The binder covered a surface of its target, a 4Fe-4S ferredoxin-type domain-containing protein, that ran from a set of strands across neighbouring loops and short helices. Hydrophobic side chains lay there alongside charged ones and exposed backbone groups.

Target sequence: MKMAKYKLQADVKKCIGCHSCEIACKQEFHLPVGPMPIRVVKIGPRMINGGLRTDYVPVFCKHCEDAPCIRACPEHALYKRPDGIVMVNKEKCIGCQLCIDACPINAPQFNPELGKIELCNLCAHRIEKGEKPLCVLVCPARCLYFGETTEVNKKMQEIKVKDVFNFK

Starting binder, an 84-residue minibinder: QEPKRELKIYIWVFLEQNGKSDNEKILQALLSKKMIDRFLELLEQGNYEKAAEEFLEISKKYNYEEFSEEFIKQIVEYLSYFVQ

Structure prediction before any mutation:
């Protein structure tokens, strides 16, 4: 079984929609306007039970065990590291964007300046030095959790026990 | 294309918040291009019950028994909010 070594997970109820994670990621990877490997999606406003409700959801690559983006890539530009991190070989990428549509959450992003795909890589260059992904460090709501997969899963179970998914 | 991507996330958020996003095969089936096109069509027609039935059919196909009758009612209500 190839469970990924690392996991990034959001507690979506805590996200305040500040977009700090997006900006930090774009700055760290020198990305132009457009591609956001982590992006905050606004859902709403919608009238629910007589009140307006807006939710903000950080969306980023989940580094799937059986990754549809890898299967969809005709040039094999998308690959999985031994630690489970999905990476893009930009020399092989032809910019066809098939991986975007293959992903259930459209996590791959097109970089129009390069004509290539961008994807969250858990800040591999940082975690190899024992540092945390920058999106985790900058989040003022502390809604992003990073670590070894089993530790993050345990943390998320503890959070779910305390949380009430009360929507109206 | 934007409504389709928005619907993908809308459905995914519901599943994630209800602890039903761990099965990658079901997620890939539910959020495939074919199914999202179909869900959007049904929602625009106001056919929320039919959309929920198609959720149930995918659950049955993959032997994923977490979609109870009560959960299906919640899906219908949730989907109705997307088009409002």
């Amino acid at each position: 079984m190839k469970m990924a070594k690392y996991k990034l997970q959001a507690d979506v109820k805590k996200c305040i929609g500040c977009h700090s994670c997006e900006i930090a990621c774009k700055q760290e990877f020198h990305l132009p306007v457009g591609p956001m490997p982590i992006r905050v999606v606004k859902i709403g406003p919608r009238m629910i039970n007589g009140g307006l409700r807006t939710d903000y959801v950080p969306v980023f690559c989940k580094h799937c065990e059986d990754a549809p983006c890898i299967r969809a890539c005709p040039e094999h530009a998308l690959y999985k590291r031994p630690d489970g991190i999905v990476m893009v070989n930009k020399e092989k990428c032809i910019g066809c964007q098939l991986c975007i549509d293959a992903c259930p959450i459209n996590a791959p992003q097109f970089n129009p300046e390069l004509g290539k795909i961008e994807l969250c890589n858990l800040c591999a260059h940082r975690i190899e030095k024992g540092e945390k992904p920058l999106c985790v460090l900058v989040c003022p709501a502390r809604c992003l959790y990073f670590g070894e997969t089993t530790e993050v899963n345990k943390k998320m179970q503890e959070i779910k026990v305390k949380d009430v998914f009360n929507f109206k | 294309q934007e409504p389709k991507r928005e619907l993908k996330i809308y459905i995914w958020v519901f599943l994630e918040q209800n602890g039903k996003s761990d099965n990658e095969k079901i997620l890939q089936a539910l959020l495939s291009k074919k199914m999202i096109d179909r869900f959007l069509e049904l929602l625009e027609q106001g056919n929320y019950e039919k959309a929920a039935e198609e959720f149930l059919e995918i659950s049955k196909k993959y032997n994923y028994e977490e979609f109870s009758e009560e959960f299906i009612k919640q899906i219908v209500e949730y989907l109705s909010y997307f088009v409002q």

All structures and changes in binding described here were a computer model's predictions, not measurements. Each round made two replacements in the best design so far and was compared with that design.

## Round 1: positions 12 and 17

Replacing W with K at position 12 and Q with F at position 17 made the binder far less likely to bind, by the model. In the binder's first helix, W12 had rested on the target's V57 and I105, while Q17 only grazed target V12. The variant could not be placed reliably. Exchanging a broad ring for a charged chain beside hydrophobic residues was a plausible cause, though F17 may have contributed.

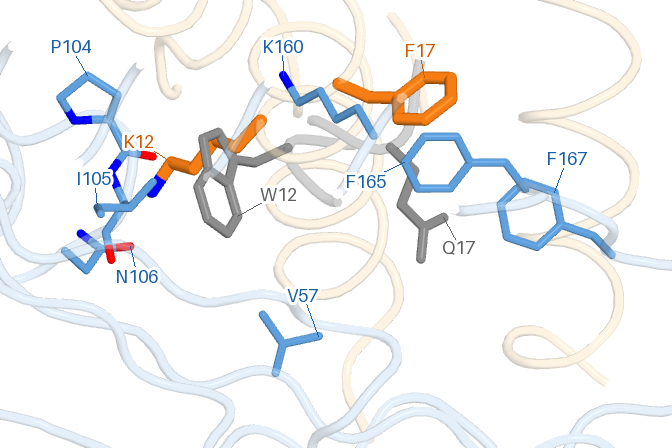
W to K at position 12 and Q to F at position 17, laid onto the earlier pose near target V57 and I105, with old side chains gray, new ones orange and target residues blue. Dashes in these pictures mark polar contacts in a single prediction; the discussion ignores those that don't recur across predictions.

## Round 2: positions 6 and 12

With E to W at position 6 and W to Y at position 12, the design scored below the start. Binder E6 had made no lasting contact, and no dependable pose emerged for the variant. Tyrosine kept a ring at position 12, but its hydroxyl may have suited the target's V57 and I105 poorly. The bulky W6 could also have been responsible.

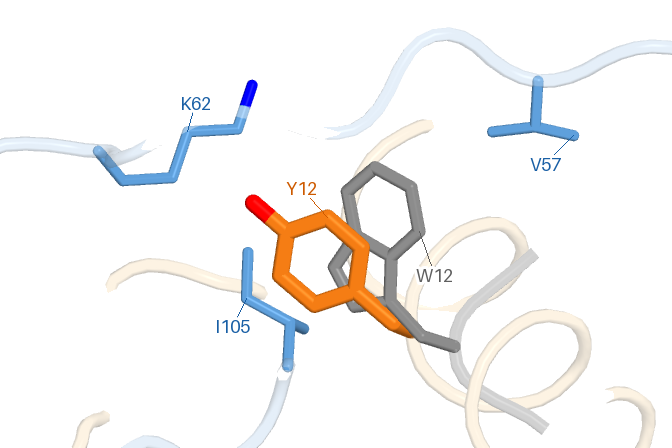
W to Y at position 12, with target V57, K62 and I105.

## Round 3: positions 24 and 83

E to K at position 24, paired with V to R at position 83, ranked lower. From the second helix, binder E24 had lain against target C64 and hydrogen-bonded to the backbone of E65 and D66; binder V83 had no regular partner. The new pose was uncertain. A carboxylate can accept hydrogen bonds from backbone NH groups and lysine cannot, which may explain the drop.

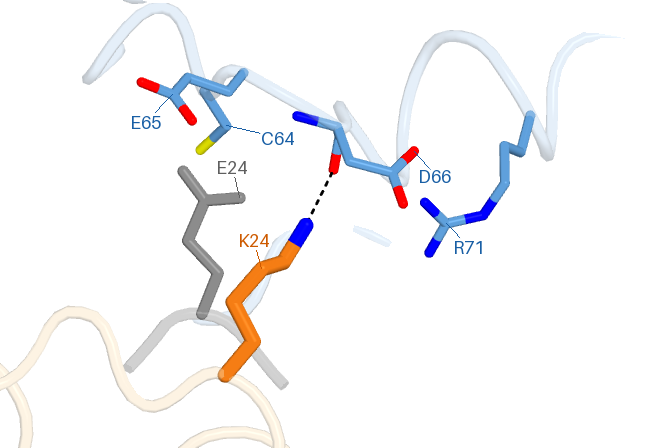
E to K at position 24, with target C64, E65, D66 and R71.

## Round 4: positions 8 and 81

The model judged a variant with K to D at position 8 and Y to F at position 81 much less likely to bind. Binder K8 had hydrogen-bonded to the backbone of target C103 and leaned on P104, whereas Y81, in the fifth helix, only brushed target R46, M47 and I48. The variant found no settled position. Aspartate is short and cannot donate a hydrogen bond to a backbone carbonyl, making it the likelier culprit.

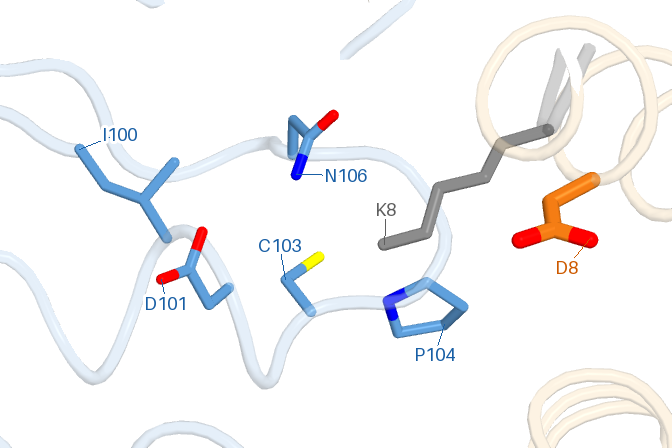
K to D at position 8, with target I100, D101, C103, P104 and N106.

## Round 5: positions 16 and 84

Changing E to L at position 16 and Q to M at position 84 gave a lower-ranking design. Binder E16 had formed a hydrogen bond with target Q9, which a leucine side chain cannot do, and Q84 at the binder's tip had no consistent contact. With no trustworthy pose for the variant, that bond remained only a possible explanation.

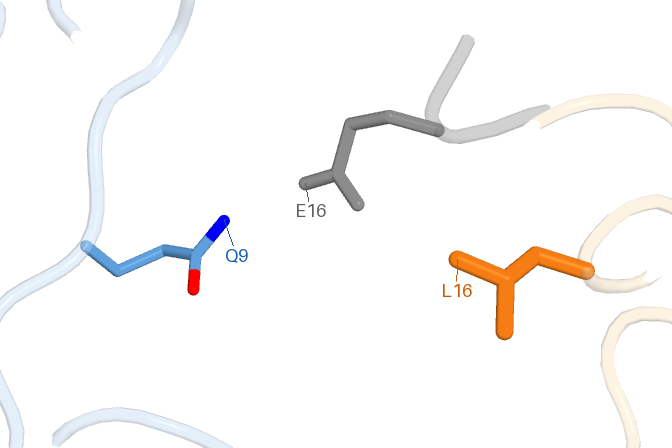
E to L at position 16, laid onto the earlier pose beside target Q9.

## Round 6: positions 10 and 27

Y to Q at position 10 and L to F at position 27 together scored far below the start. The ring of binder Y10 had covered target I43, and binder L27 had just reached target P104. The model could not dock the variant with confidence. Glutamine may have covered I43 poorly, or phenylalanine may have crowded the second helix.

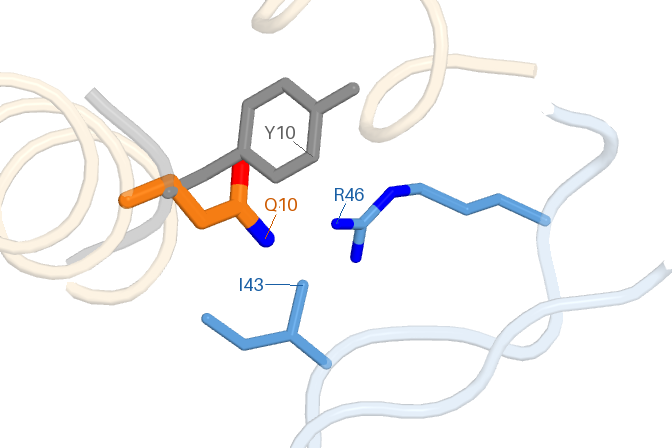
Y to Q at position 10, with target I43 and R46.

## Round 7: positions 8 and 13

A design carrying K to W at position 8 and V to I at position 13 ranked much lower. It too lacked a reliable pose. Binder V13 had sat against target I43 and V57, where even one more carbon might have been awkward. Tryptophan, like aspartate earlier, removed the flexible amine-tipped chain that reached target C103, suggesting a preference for lysine, although neither replacement was tested alone.

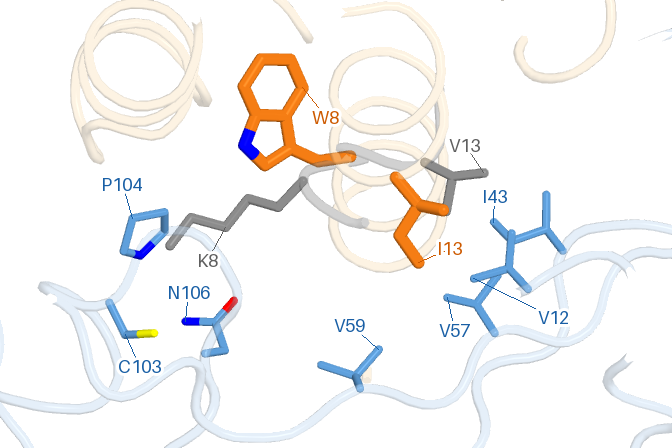
K to W at position 8 and V to I at position 13, laid onto the earlier pose with target I43, V57, C103 and P104.

## Round 8: positions 17 and 78

Replacing Q with I at position 17 and Y with F at position 78 made the binder far more likely to bind, by the model. Where Q17 had only skimmed target V12, I17 nestled against target I43, D55 and V57. Binder Y78 had made no stable contact, but F78 also met I43. Both replacements removed polar groups, probably letting the binder bury this largely hydrophobic strand surface more fully; the credit could not be divided.

Elsewhere, binder R5 gained contacts with target Q97, I100 and N106, while binder I9 left target V41. This became the best design so far, carrying I17 and F78 forward.

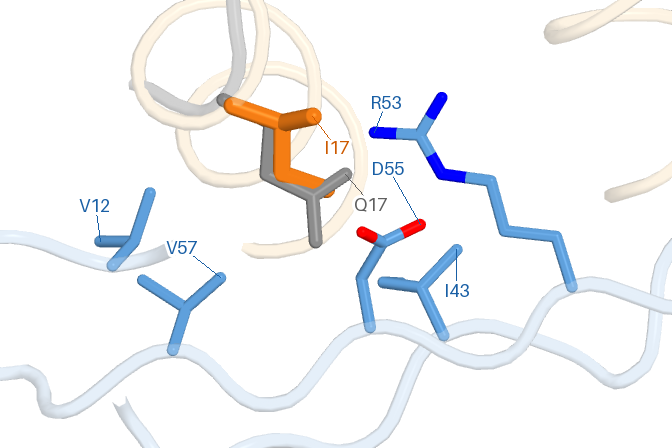
Q to I at position 17, with the old binder laid onto the new pose near target I43, D55 and V57.

## Round 9: positions 24 and 27

E to D at position 24, along with L to V at position 27, scored below the best design so far. Binder V27 sat more closely on target P104 than L27 had. D24, however, hardly reached target C64 and lost the hydrogen bonds to the backbone of E65 and D66. The charge was unchanged, so glutamate's extra length seemed to matter.

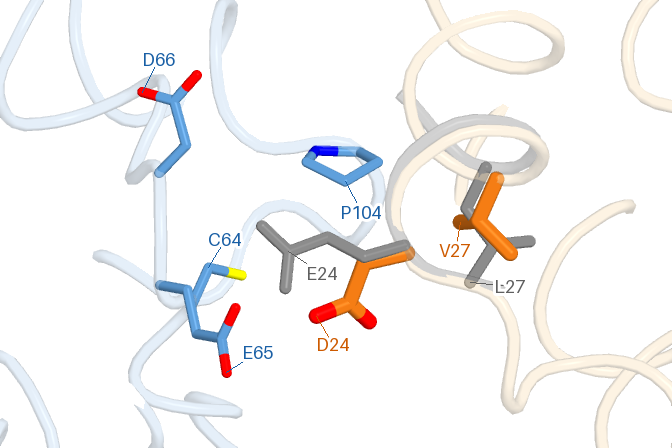
E to D at position 24 and L to V at position 27, with target C64, E65, D66 and P104.

## Round 10: positions 1 and 28

The ranking fell steeply with Q to Y at position 1 and Q to F at position 28. Binder Q1 had only a glancing contact with target D101, but Q28 had hydrogen-bonded to the backbone of target D66 while lying on P68 and P104. The variant's placement was unresolved. Phenylalanine might seem suited to prolines, yet it could not supply that hydrogen bond.

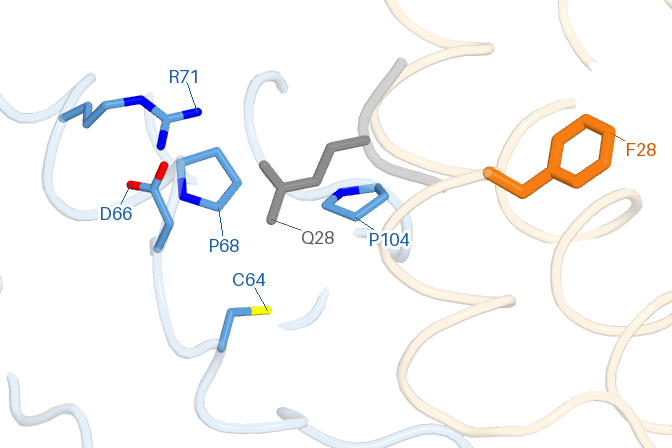
Q to F at position 28, laid onto the earlier pose with target D66, P68 and P104.

## Round 11: positions 9 and 81

With I to E at position 9 and Y to E at position 81, the variant scored above the best design so far. Binder I9 had touched target V59 and I105; E9 instead formed a salt bridge with target R39 and lay against V41. Binder E81 turned the tyrosine's packing against target R46 into a salt bridge. Binder K8 also settled against target C103, and F78 against R46.

Pairing acids with the arginines bordering the hydrophobic patch probably drove the gain, though neither was tested separately. E9 and E81 were kept, giving a new best design so far.

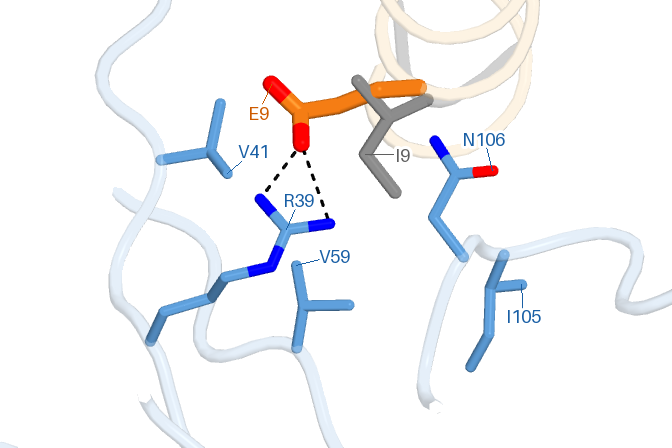
I to E at position 9, with target R39, V41, V59 and I105.

## Round 12: positions 12 and 26

W to F at position 12 and I to M at position 26 left the ranking about level. Binder F12 held on to target V59 and I105 but gave up the tryptophan's contacts with V57 and K62, and binder K8 no longer packed against target C103. Neither residue at position 26 engaged the target consistently. A smaller nonpolar ring apparently sufficed, in keeping with the idea that the polar groups of lysine and tyrosine were unwelcome. The best design so far retained W12 and I26.

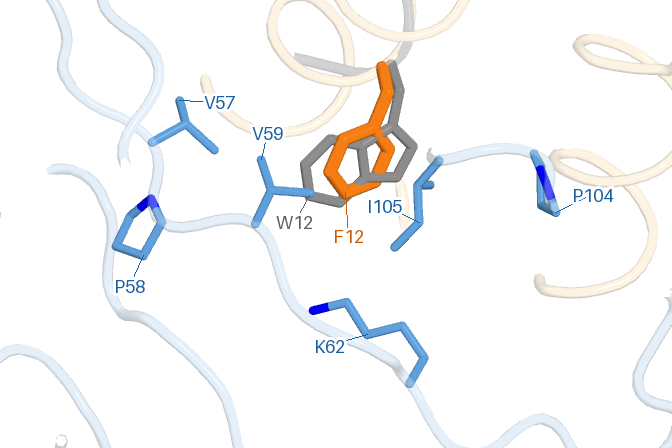
W to F at position 12, with target V57, V59, K62 and I105.

## Round 13: positions 5 and 81

By the model, R to Y at position 5 and E to Q at position 81 left the binder much less likely to bind. Binder R5 had made a salt bridge with target D101, hydrogen-bonded to Q97 and N106, and packed against I100 and N106. Y5 lay on target V41 instead, and the neutral Q81 lost hold of target R46.

The first helix's contacts shifted too: E6 and E9 gained hydrogen bonds to target N106, while E9 left target V41 and W12 left V57. The new bonds evidently did not compensate for the lost charge pairs.

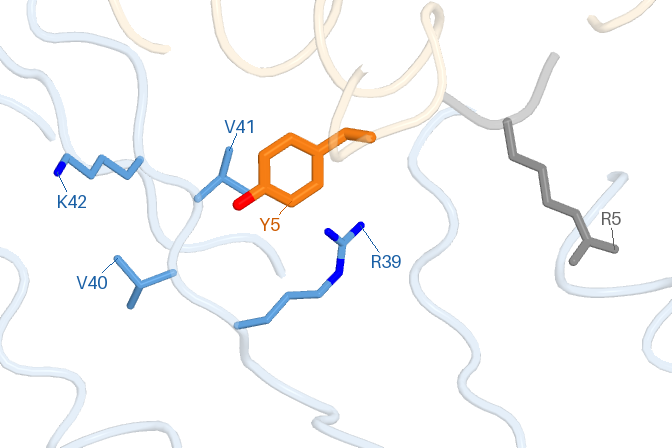
R to Y at position 5, with the old binder laid onto the new pose near target R39, V40, V41 and K42.

## Round 14: positions 9 and 77

E to W at position 9 combined with E to Y at position 77 ranked far lower. Binder E77 had no persistent contact, and the model gave the variant no clear pose. Tryptophan could not reproduce the salt bridge from E9 to target R39, and its bulk may have been hard to fit beside V41.

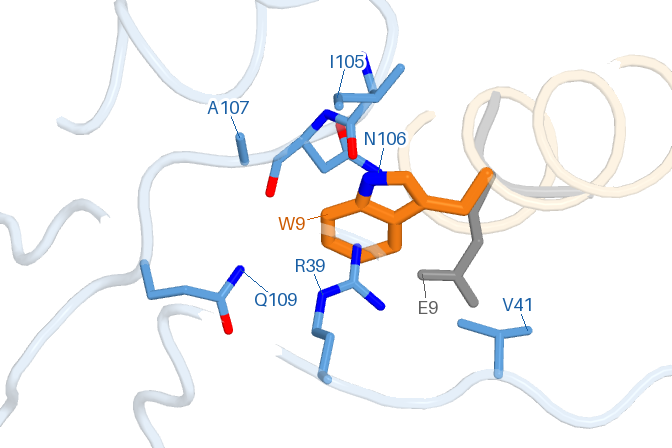
E to W at position 9, laid onto the earlier pose with target R39, V41, I105 and N106.

## Round 15: positions 9 and 28

Changing E to I at position 9 and Q to Y at position 28 produced a design that scored far below the best so far. The restored I9 touched target V41, I105 and N106 but could not pair with R39. Binder Y28 kept none of the glutamine's contacts, and nearby E24 lost its hold on target C64 and the backbone of E65. Since isoleucine had been workable at position 9 earlier, the ring at position 28 probably shared the blame, echoing round 10.

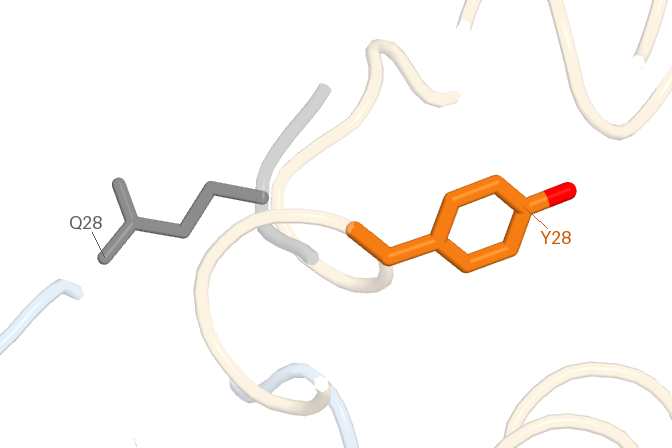
Q to Y at position 28, with the old binder laid onto the new pose and no target residue close enough to draw.

## The resulting design

The best design overall came from round 11. It carried I to E at position 9, Q to I at position 17, Y to F at position 78 and Y to E at position 81. It ranked far higher than the start, with a confidently predicted interface.

Final sequence: QEPKRELKEYIWVFLEINGKSDNEKILQALLSKKMIDRFLELLEQGNYEKAAEEFLEISKKYNYEEFSEEFIKQIVEFLSEFVQ

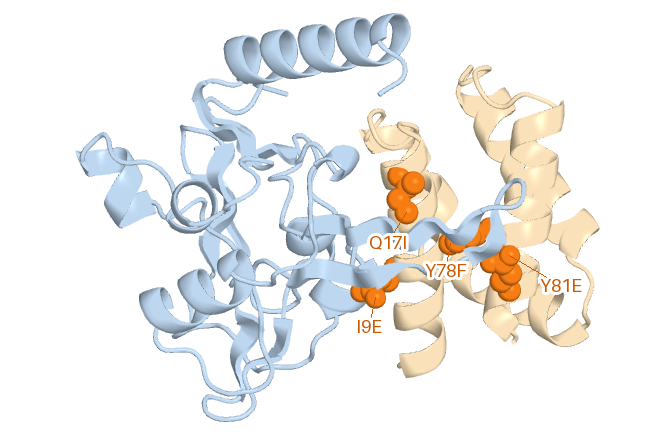
The whole final complex, with the target pale blue, the binder pale orange and side chains that differ from the start as orange spheres.

## What the predictions favored

Over the target's V41, I43, V57, V59 and I105, the predictions favored hydrophobic cover from binder Y10, V13, I17, F78 and either W or F at position 12. Around that patch they favored complementary charges: binder E9 and E81 facing target R39 and R46, and binder R5 facing target D101. Along the target's loops, long polar side chains reached the backbone, with binder K8 bonding to target I100, D101 and C103, E24 to E65 and D66, and Q28 to D66.

Because replacements came in pairs, the cautions for single positions remained inferences. The predictions argued against rings at binder positions 5, 8, 9 and 28, polar replacements at 10 and 12, leucine at 16, removing the acid at 9 or 81, reversing the charge at 8 or 24, and shortening E24.